Biochemist: The target is repressor protein CI, or possibly one domain of it: MAVSRDPHSILTQSIRFLGDDKLTMTLKMLRVGKGLSQTELGKEIGVSQTTISAWEQGLSKPSSRNIYALAQLYAIDPSVIFDALFKQKS

The starting design is a 63-residue minibinder: SEDEELKELIDYYIDFKLMAQELKDKGEDAKIALDIVPTLERFIPRAIKRIAAEAAKKKKKNQ

The predicted pose of the binder on its target:
């Protein structure tokens, strides 16, 4: 059953069942989960470490081009990034 | 703020629609931008509902 592993569907249903606020990743969690320092992420997507720090503190939000680069780099569902940015899921 | 959240989502939506079209016009891969657009189309109505609900709660708490 090589294709019977469908964790994305089960995980998505579990997130909705458990409530959005319990499973919302922060931008910092996404970065740390990829094993990147703020400086390393900045080099990957072309922004300063200070810019990334401001995003993670909620002092500013990434531009559309920055979100595009994050989605590309992290290879994740974009809804995860928007959940992290707009913390209104709880 | 609730108004700022909705404005930001709409701005992102417009930007990604334009980005996807520009990439397609250049014959470049638009998949990531096109994948983001439906996500925002789901987020905007939900944000409107949450903003309305939060405004109602704040009214009650500010009595």

Where do they meet?

Structural biologist: Two binder helices cover a largely hydrophobic target patch comprising Ile67, Tyr68, Pro78, Phe82 and Phe86, bordered by Lys61, Ser64 and Asp83. Every structure and binding outcome here is computed, not measured.

Biochemist: Take the binder edits Glu8→Arg, Phe16→Tyr, Leu23→Ile and Leu40→Asp. Glu8 salt-bridges to target Lys61, Phe16 touches target Ser64, Ile67 and Tyr68, Leu23 grazes that tyrosine, and Leu40 meets target Phe82. Which way does predicted affinity move?

Structural biologist: Sharply downward, with no reliable pose. Arginine near a lysine and aspartate against an aromatic ring are both plausible culprits. The starting design remains the current lead.

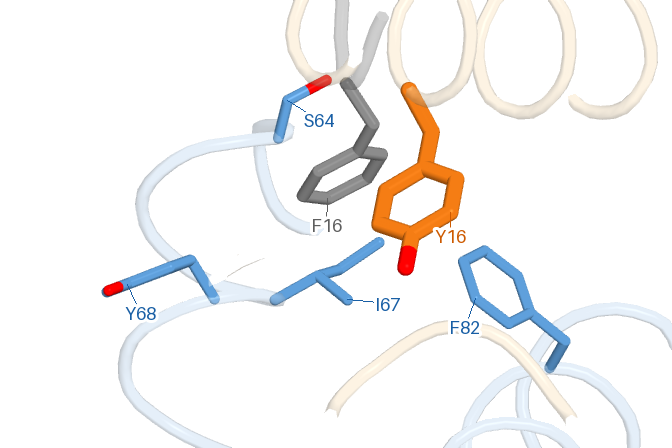
Phe16→Tyr overlaid on the earlier pose, with the old side chain gray, the new one orange, and target Ser64, Ile67, Tyr68 and Phe82 blue. Each close-up shows one of several predicted models, with close polar atoms joined by dashes; the text goes by what most predictions agree on, which may be fewer bonds.

Biochemist: Consider Glu5→Thr, Leu23→Met, Ile32→Thr and Lys59→Gly. Glu5 touches target Phe86, Leu23 grazes target Tyr68, Ile32 meets target Tyr68 and Gln72, and Lys59 has no steady partner. How well should this variant bind?

Structural biologist: Probably about as well as before, so it is not kept. Both threonines preserve the old contacts, and Met23 settles against target Tyr68.

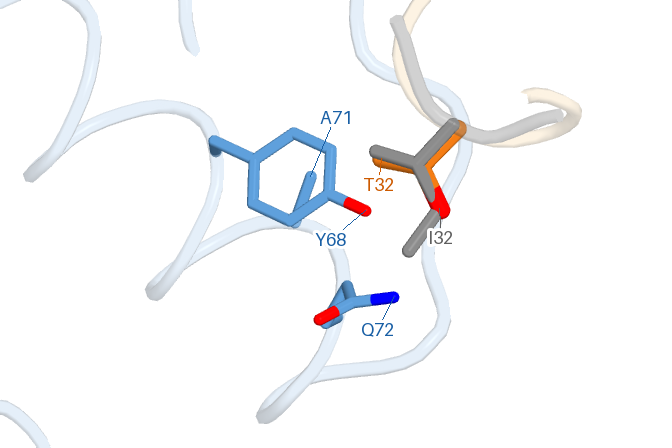
Ile32→Thr beside target Tyr68, Ala71 and Gln72.

Biochemist: What about Asp3→Asn, Glu4→Met, Phe43→Lys and Ile51→Val? Only Phe43, on the second helix, has steady contacts: target Ser79, Phe82 and Asp83. Is this variant predicted to bind more tightly?

Structural biologist: Yes, more tightly, and it becomes the current lead. Lys43 still lies against target Phe82 and forms a salt bridge with Asp83, though binder Phe16 and Ala33 ease away from target Tyr68. Lysine's hydrocarbon stem and charged tip plausibly suit this spot, but none of the four edits is isolated.

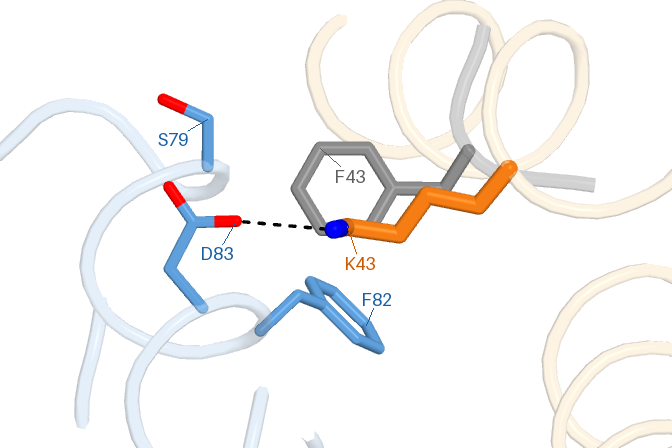
Phe43→Lys beside target Ser79, Phe82 and Asp83.

Biochemist: Ala33, also on the second helix, now just brushes target Tyr68. Is Ala33→Gly a predicted stronger binder, weaker binder or no change?

Structural biologist: A much weaker binder. Gly33 has no steady contact, and its neighbours shift: binder Ile36 gains target Tyr68, while binder Ile32 loses target Gln72 and binder Thr39 loses target Phe82. Flexible glycine may loosen the helix that presents them.

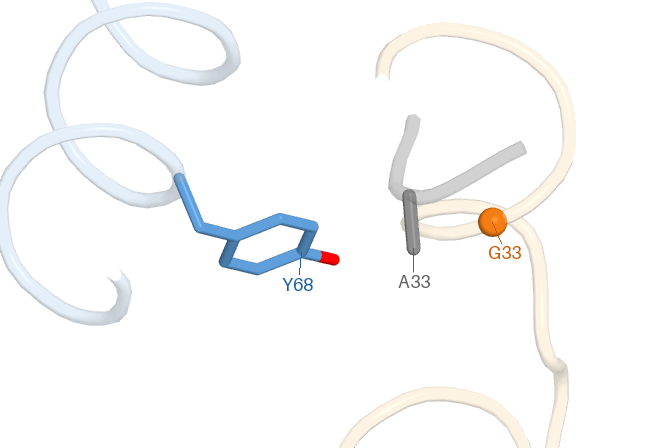
Ala33→Gly beside target Tyr68.

Biochemist: Take Tyr12→Phe, Leu23→Trp, Ile32→Leu and Leu40→His. Tyr12 hydrogen-bonds to the backbone of target Pro62 amid Ser64, Ile67, Phe82 and Phe86. Leu23 grazes target Tyr68, Ile32 meets target Tyr68 and Gln72, and Leu40 meets target Phe82. Does stronger predicted binding result?

Structural biologist: No, it weakens greatly, and no dependable pose emerges. Phenylalanine lacks the hydroxyl for that hydrogen bond, and histidine brings polarity to a hydrophobic contact; either could contribute.

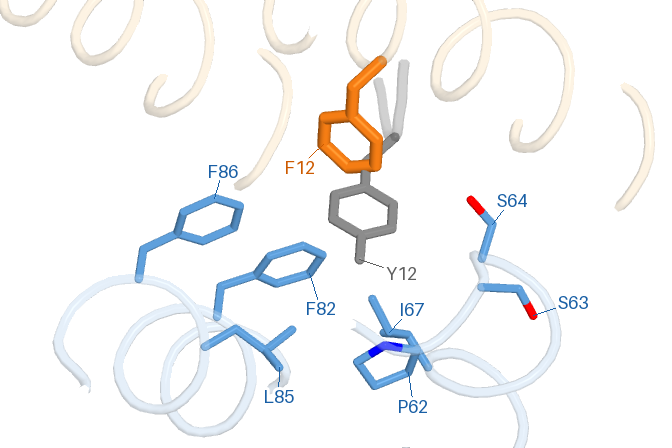
Tyr12→Phe overlaid on the earlier pose, near target Pro62, Ile67, Phe82 and Phe86.

Biochemist: Arg50, on the second helix, makes no steady target contact. How does Arg50→Val stack up against the current lead?

Structural biologist: Far behind it in predicted binding. Val50 has no steady partner either, so contacts offer no explanation. Beta-branched valine may suit the helix less well.

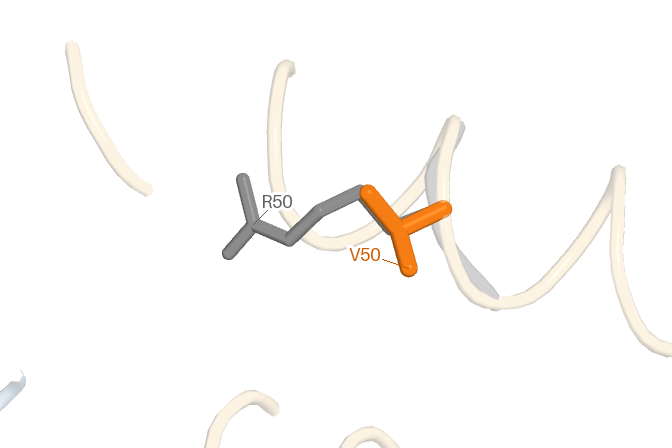
Arg50→Val with the old binder overlaid on the new pose and no target residue close enough to draw.

Biochemist: Phe16, on the first helix, now rests on target Ser64 and Ile67. Where does Phe16→Trp send computed affinity?

Structural biologist: Steeply downward. Trp16 hydrogen-bonds to target Ser64 and also reaches Tyr68, Pro78 and Phe82. But binder Thr39 and Lys43 lose target Phe82, and binder Asp35 approaches the like-charged target Asp77. The larger ring seems to gain contacts at its neighbours' expense.

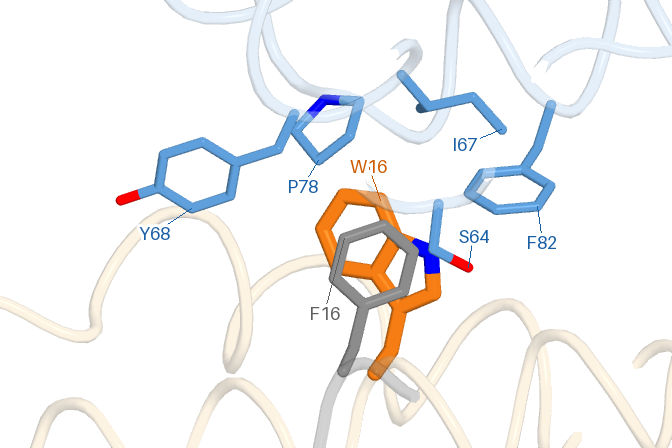
Phe16→Trp among target Ser64, Ile67, Tyr68, Pro78 and Phe82.

Biochemist: Consider Ile32→Val, Pro45→Ala, Arg46→Glu and Lys59→Gly. Only Ile32 has steady partners, target Tyr68 and Gln72. What binding should we expect?

Structural biologist: Probably much the same as before, so the current lead stays. Val32 keeps both contacts, suggesting that a smaller side chain suffices. Binder Glu5 gains a salt bridge to target Lys89 and binder Phe16 regains target Tyr68, without net benefit.

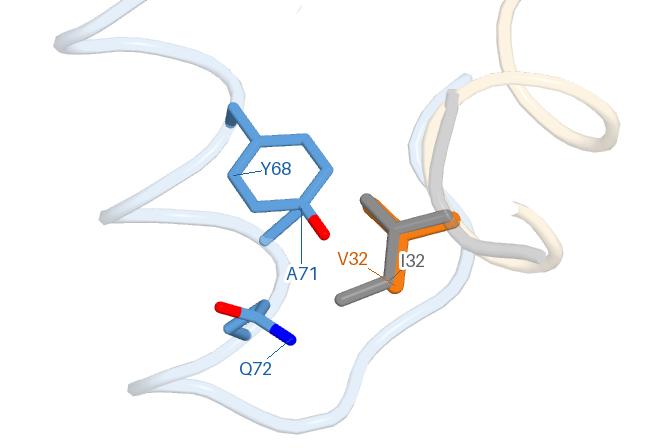
Ile32→Val beside target Tyr68, Ala71 and Gln72.

Biochemist: Glu5, early in the first helix, leans on target Phe86. Does Glu5→Thr alone bind more tightly in the model?

Structural biologist: No, far less tightly. Thr5 has no steady contact, and binder Tyr12 also loses target Phe86, although binder Asn3 and Met4 find target Lys61. Threonine kept its contact in the earlier combination, so the cost of a shorter side chain apparently depends on context.

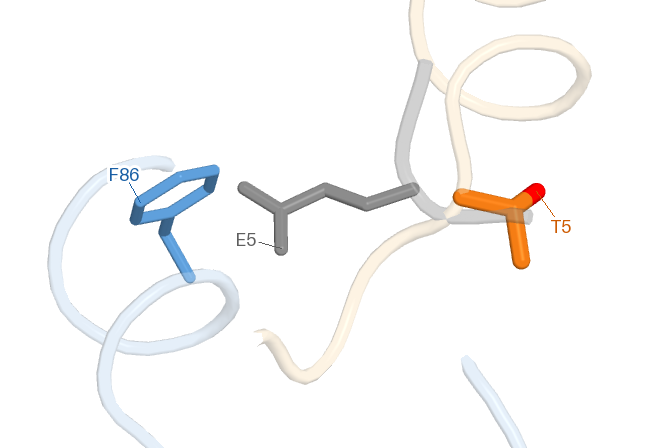
Glu5→Thr beside target Phe86.

Biochemist: Pro38 sits within the second helix, without a steady target contact. Which bin does the prediction give Pro38→Arg: stronger, weaker or unchanged?

Structural biologist: Stronger binder, and it becomes the current lead. Arg38 has no steady partner either, but binder Phe16 regains target Tyr68. That contact also returned earlier without benefit, so the cause may lie in the helix: proline lacks the backbone NH needed for helical hydrogen bonding, and arginine supplies it.

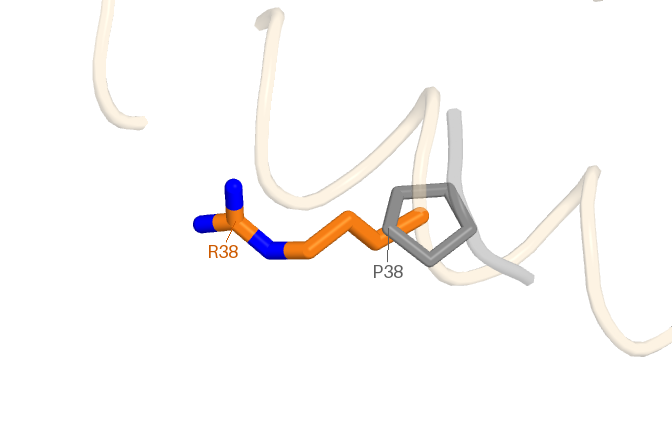
Pro38→Arg, with no target residue close enough to draw.

Biochemist: Phe16 now touches target Ser64, Ile67 and Tyr68. Does Phe16→Tyr alone bring stronger predicted binding?

Structural biologist: No, it weakens. Tyr16 hydrogen-bonds to the backbone of target Ser64 but loses Tyr68. Together with tryptophan's result, this suggests that the site fits a plain phenyl ring better than a larger one with a polar group.

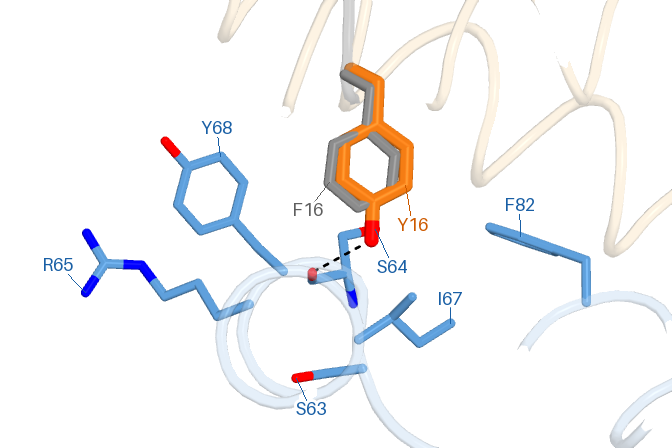
Phe16→Tyr beside target Ser64, Ile67, Tyr68 and Phe82.

Biochemist: With Arg38 in place, Glu5 still touches target Phe86. How does Glu5→Thr compare with the current lead here?

Structural biologist: Far behind in predicted binding. Thr5 again loses target Phe86, this time with no other contact changes. Glutamate's longer stem probably reaches the ring more reliably.

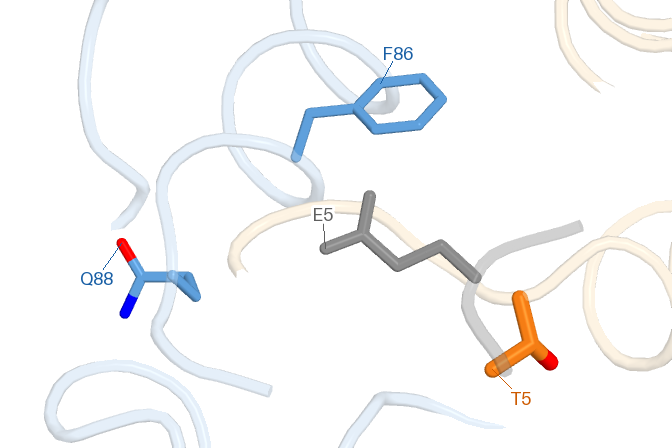
Glu5→Thr near target Phe86 and Gln88.

Biochemist: Take Glu5→Leu, Glu8→Trp, Ala33→Lys and Ile36→Trp. Both glutamates touch target Phe86, and Glu8 pairs with target Lys61. Ala33 brushes target Tyr68, while Ile36 meets target Pro78 and Phe82. Which way does predicted affinity go?

Structural biologist: A long way downward. Leu5 keeps target Phe86, Lys33 lies against target Tyr68, and Trp36 spreads to target Ile67, Tyr68, Ala71 and Ile81. However, Trp8 cannot form the salt bridge, binder Tyr12 loses target Phe86, and binder Met19 loses target Tyr68. The combined bulk may disturb the fit.

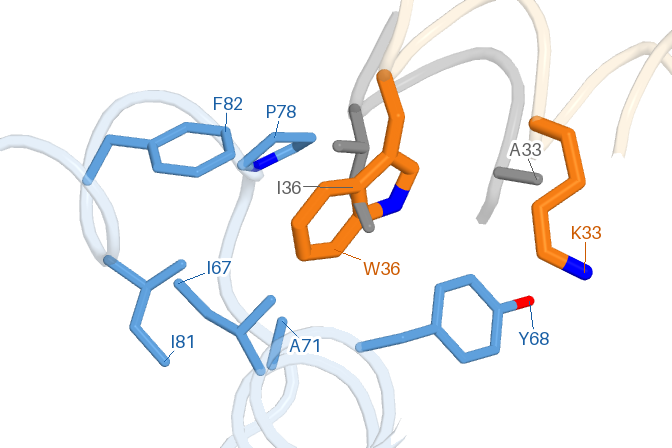
Ile36→Trp and Ala33→Lys near target Ile67, Tyr68, Ala71, Pro78, Ile81 and Phe82.

Biochemist: Leu9, on the first helix, also rests on target Phe86. How well should Leu9→Tyr bind?

Structural biologist: Probably about as well as the current lead, which stays. Tyr9 keeps that contact, while binder Lys43 gains target Ser79 and binder Asp35 loses target Pro78. Either side chain seems able to cover the ring.

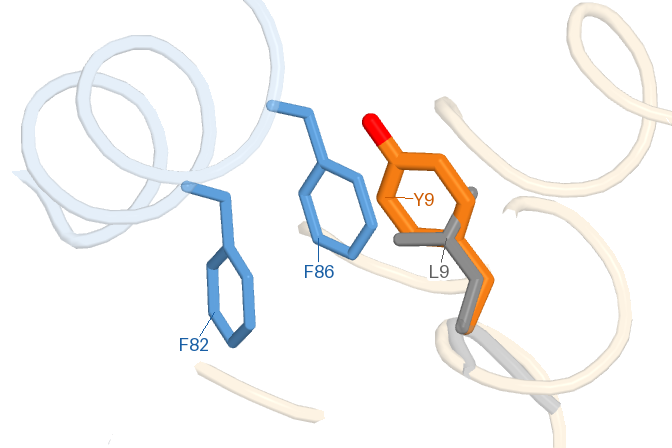
Leu9→Tyr beside target Phe82 and Phe86.

Biochemist: Glu8 touches target Phe86 and salt-bridges to target Lys61. Is Glu8→Tyr predicted to bind more tightly?

Structural biologist: No, about as tightly, and it is not kept. Tyr8 lies against both residues without the salt bridge. That charge pair appears replaceable, perhaps because aromatic packing compensates.

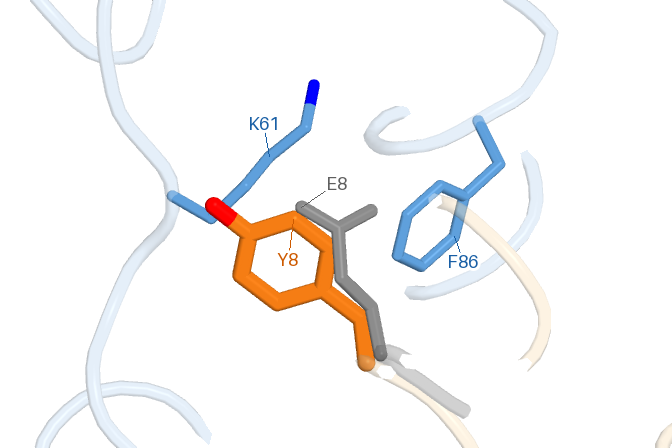
Glu8→Tyr beside target Lys61 and Phe86.

Biochemist: Combine Glu8→Tyr with Tyr12→Ile, Ile32→Trp and Lys43→His. The old residues provide, respectively, the salt bridge to target Lys61, the hydrogen bond to target Pro62, contact with target Tyr68 and Gln72, and the salt bridge to target Asp83. Is the prediction stronger, weaker or unchanged?

Structural biologist: Much weaker, with no trustworthy pose. Tyr8 is tolerated alone, so suspicion falls on the others: Ile12 has neither ring nor hydroxyl, Trp32 is bulky, and His43 is mostly uncharged.

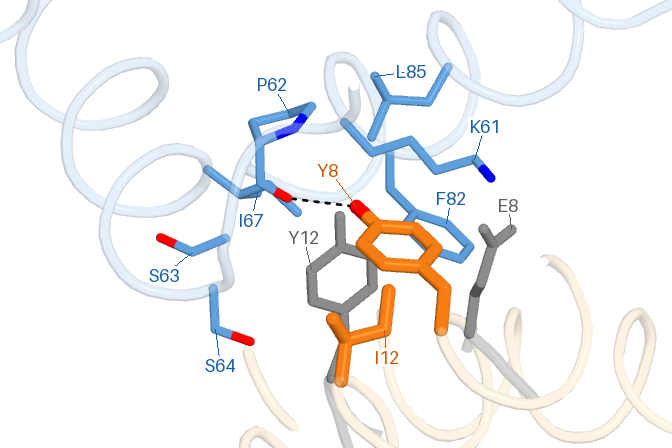
Tyr12→Ile and Glu8→Tyr near target Lys61, Pro62, Ser64, Ile67 and Phe82.

Biochemist: Consider Leu9→Val, Phe16→Lys, Leu40→Phe and Arg50→Lys. Leu9 touches target Phe86, Phe16 meets target Ser64, Ile67 and Tyr68, Leu40 touches target Phe82, and Arg50 has no steady partner. Do these edits strengthen predicted binding?

Structural biologist: No, it weakens severely, and the pose is uncertain. Putting a charge into the hydrophobic patch at position 16 is a likely cause, though the other edits may contribute.

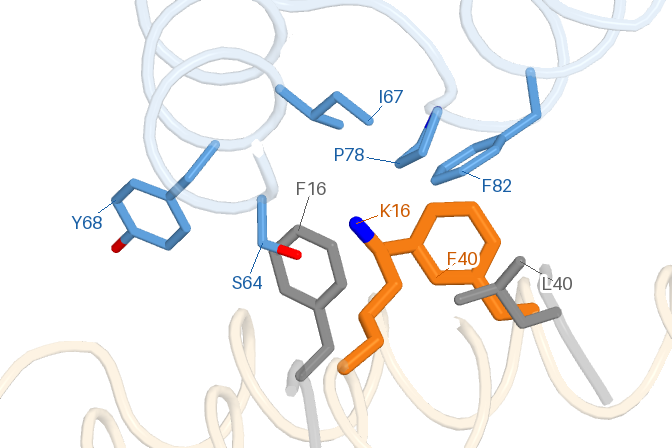
Phe16→Lys and Leu40→Phe overlaid on the earlier pose, near target Ser64, Ile67, Tyr68, Pro78 and Phe82.

Biochemist: Which design is best overall?

Structural biologist: The one carrying Asp3→Asn, Glu4→Met, Pro38→Arg, Phe43→Lys and Ile51→Val. It has a confidently modelled interface and is predicted to bind far better than the starting design.

Its sequence is: SENMELKELIDYYIDFKLMAQELKDKGEDAKIALDIVRTLERKIPRAIKRVAAEAAKKKKKNQ

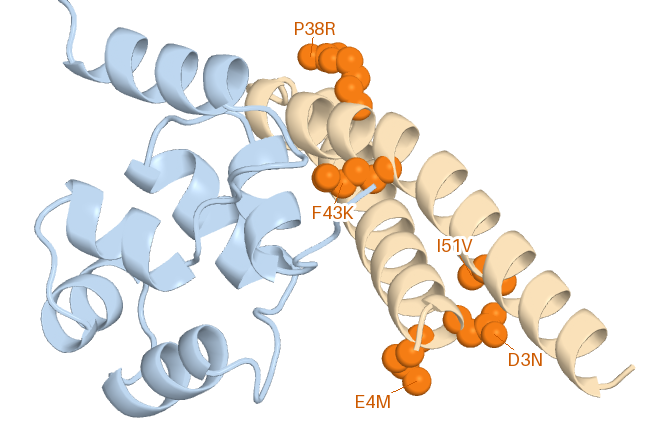
The whole final complex, with the target pale blue, the binder pale orange, and side chains that differ from the start as orange spheres.

Biochemist: So what does this target want from a binder?

Structural biologist: The predictions favor a closely fitted hydrophobic centre with polar contacts around it. On the binder's first helix, that means Phe16 against target Ile67 and Tyr68, Tyr12 and Asp15 hydrogen-bonding to target Pro62 and Ser64 respectively, and Glu5, Glu8 and Leu9 covering target Phe86. Tyrosine also serves at 8 or 9.

On the second helix, they favor modest side chains: Ile32 against target Tyr68, and Ile36, Thr39 and Leu40 around target Phe82, with Lys43 reaching target Asp83. The case for Tyr12, Ile36, Leu40 and Lys43 rests on contacts and combined edits, so it is less certain.

They disfavor larger rings at binder position 16, threonine alone at 5, and proline at 38, glycine at 33 or valine at 50, which may each unsettle the helix. Extra contacts do not help predicted binding when they appear to come at the expense of the existing fit.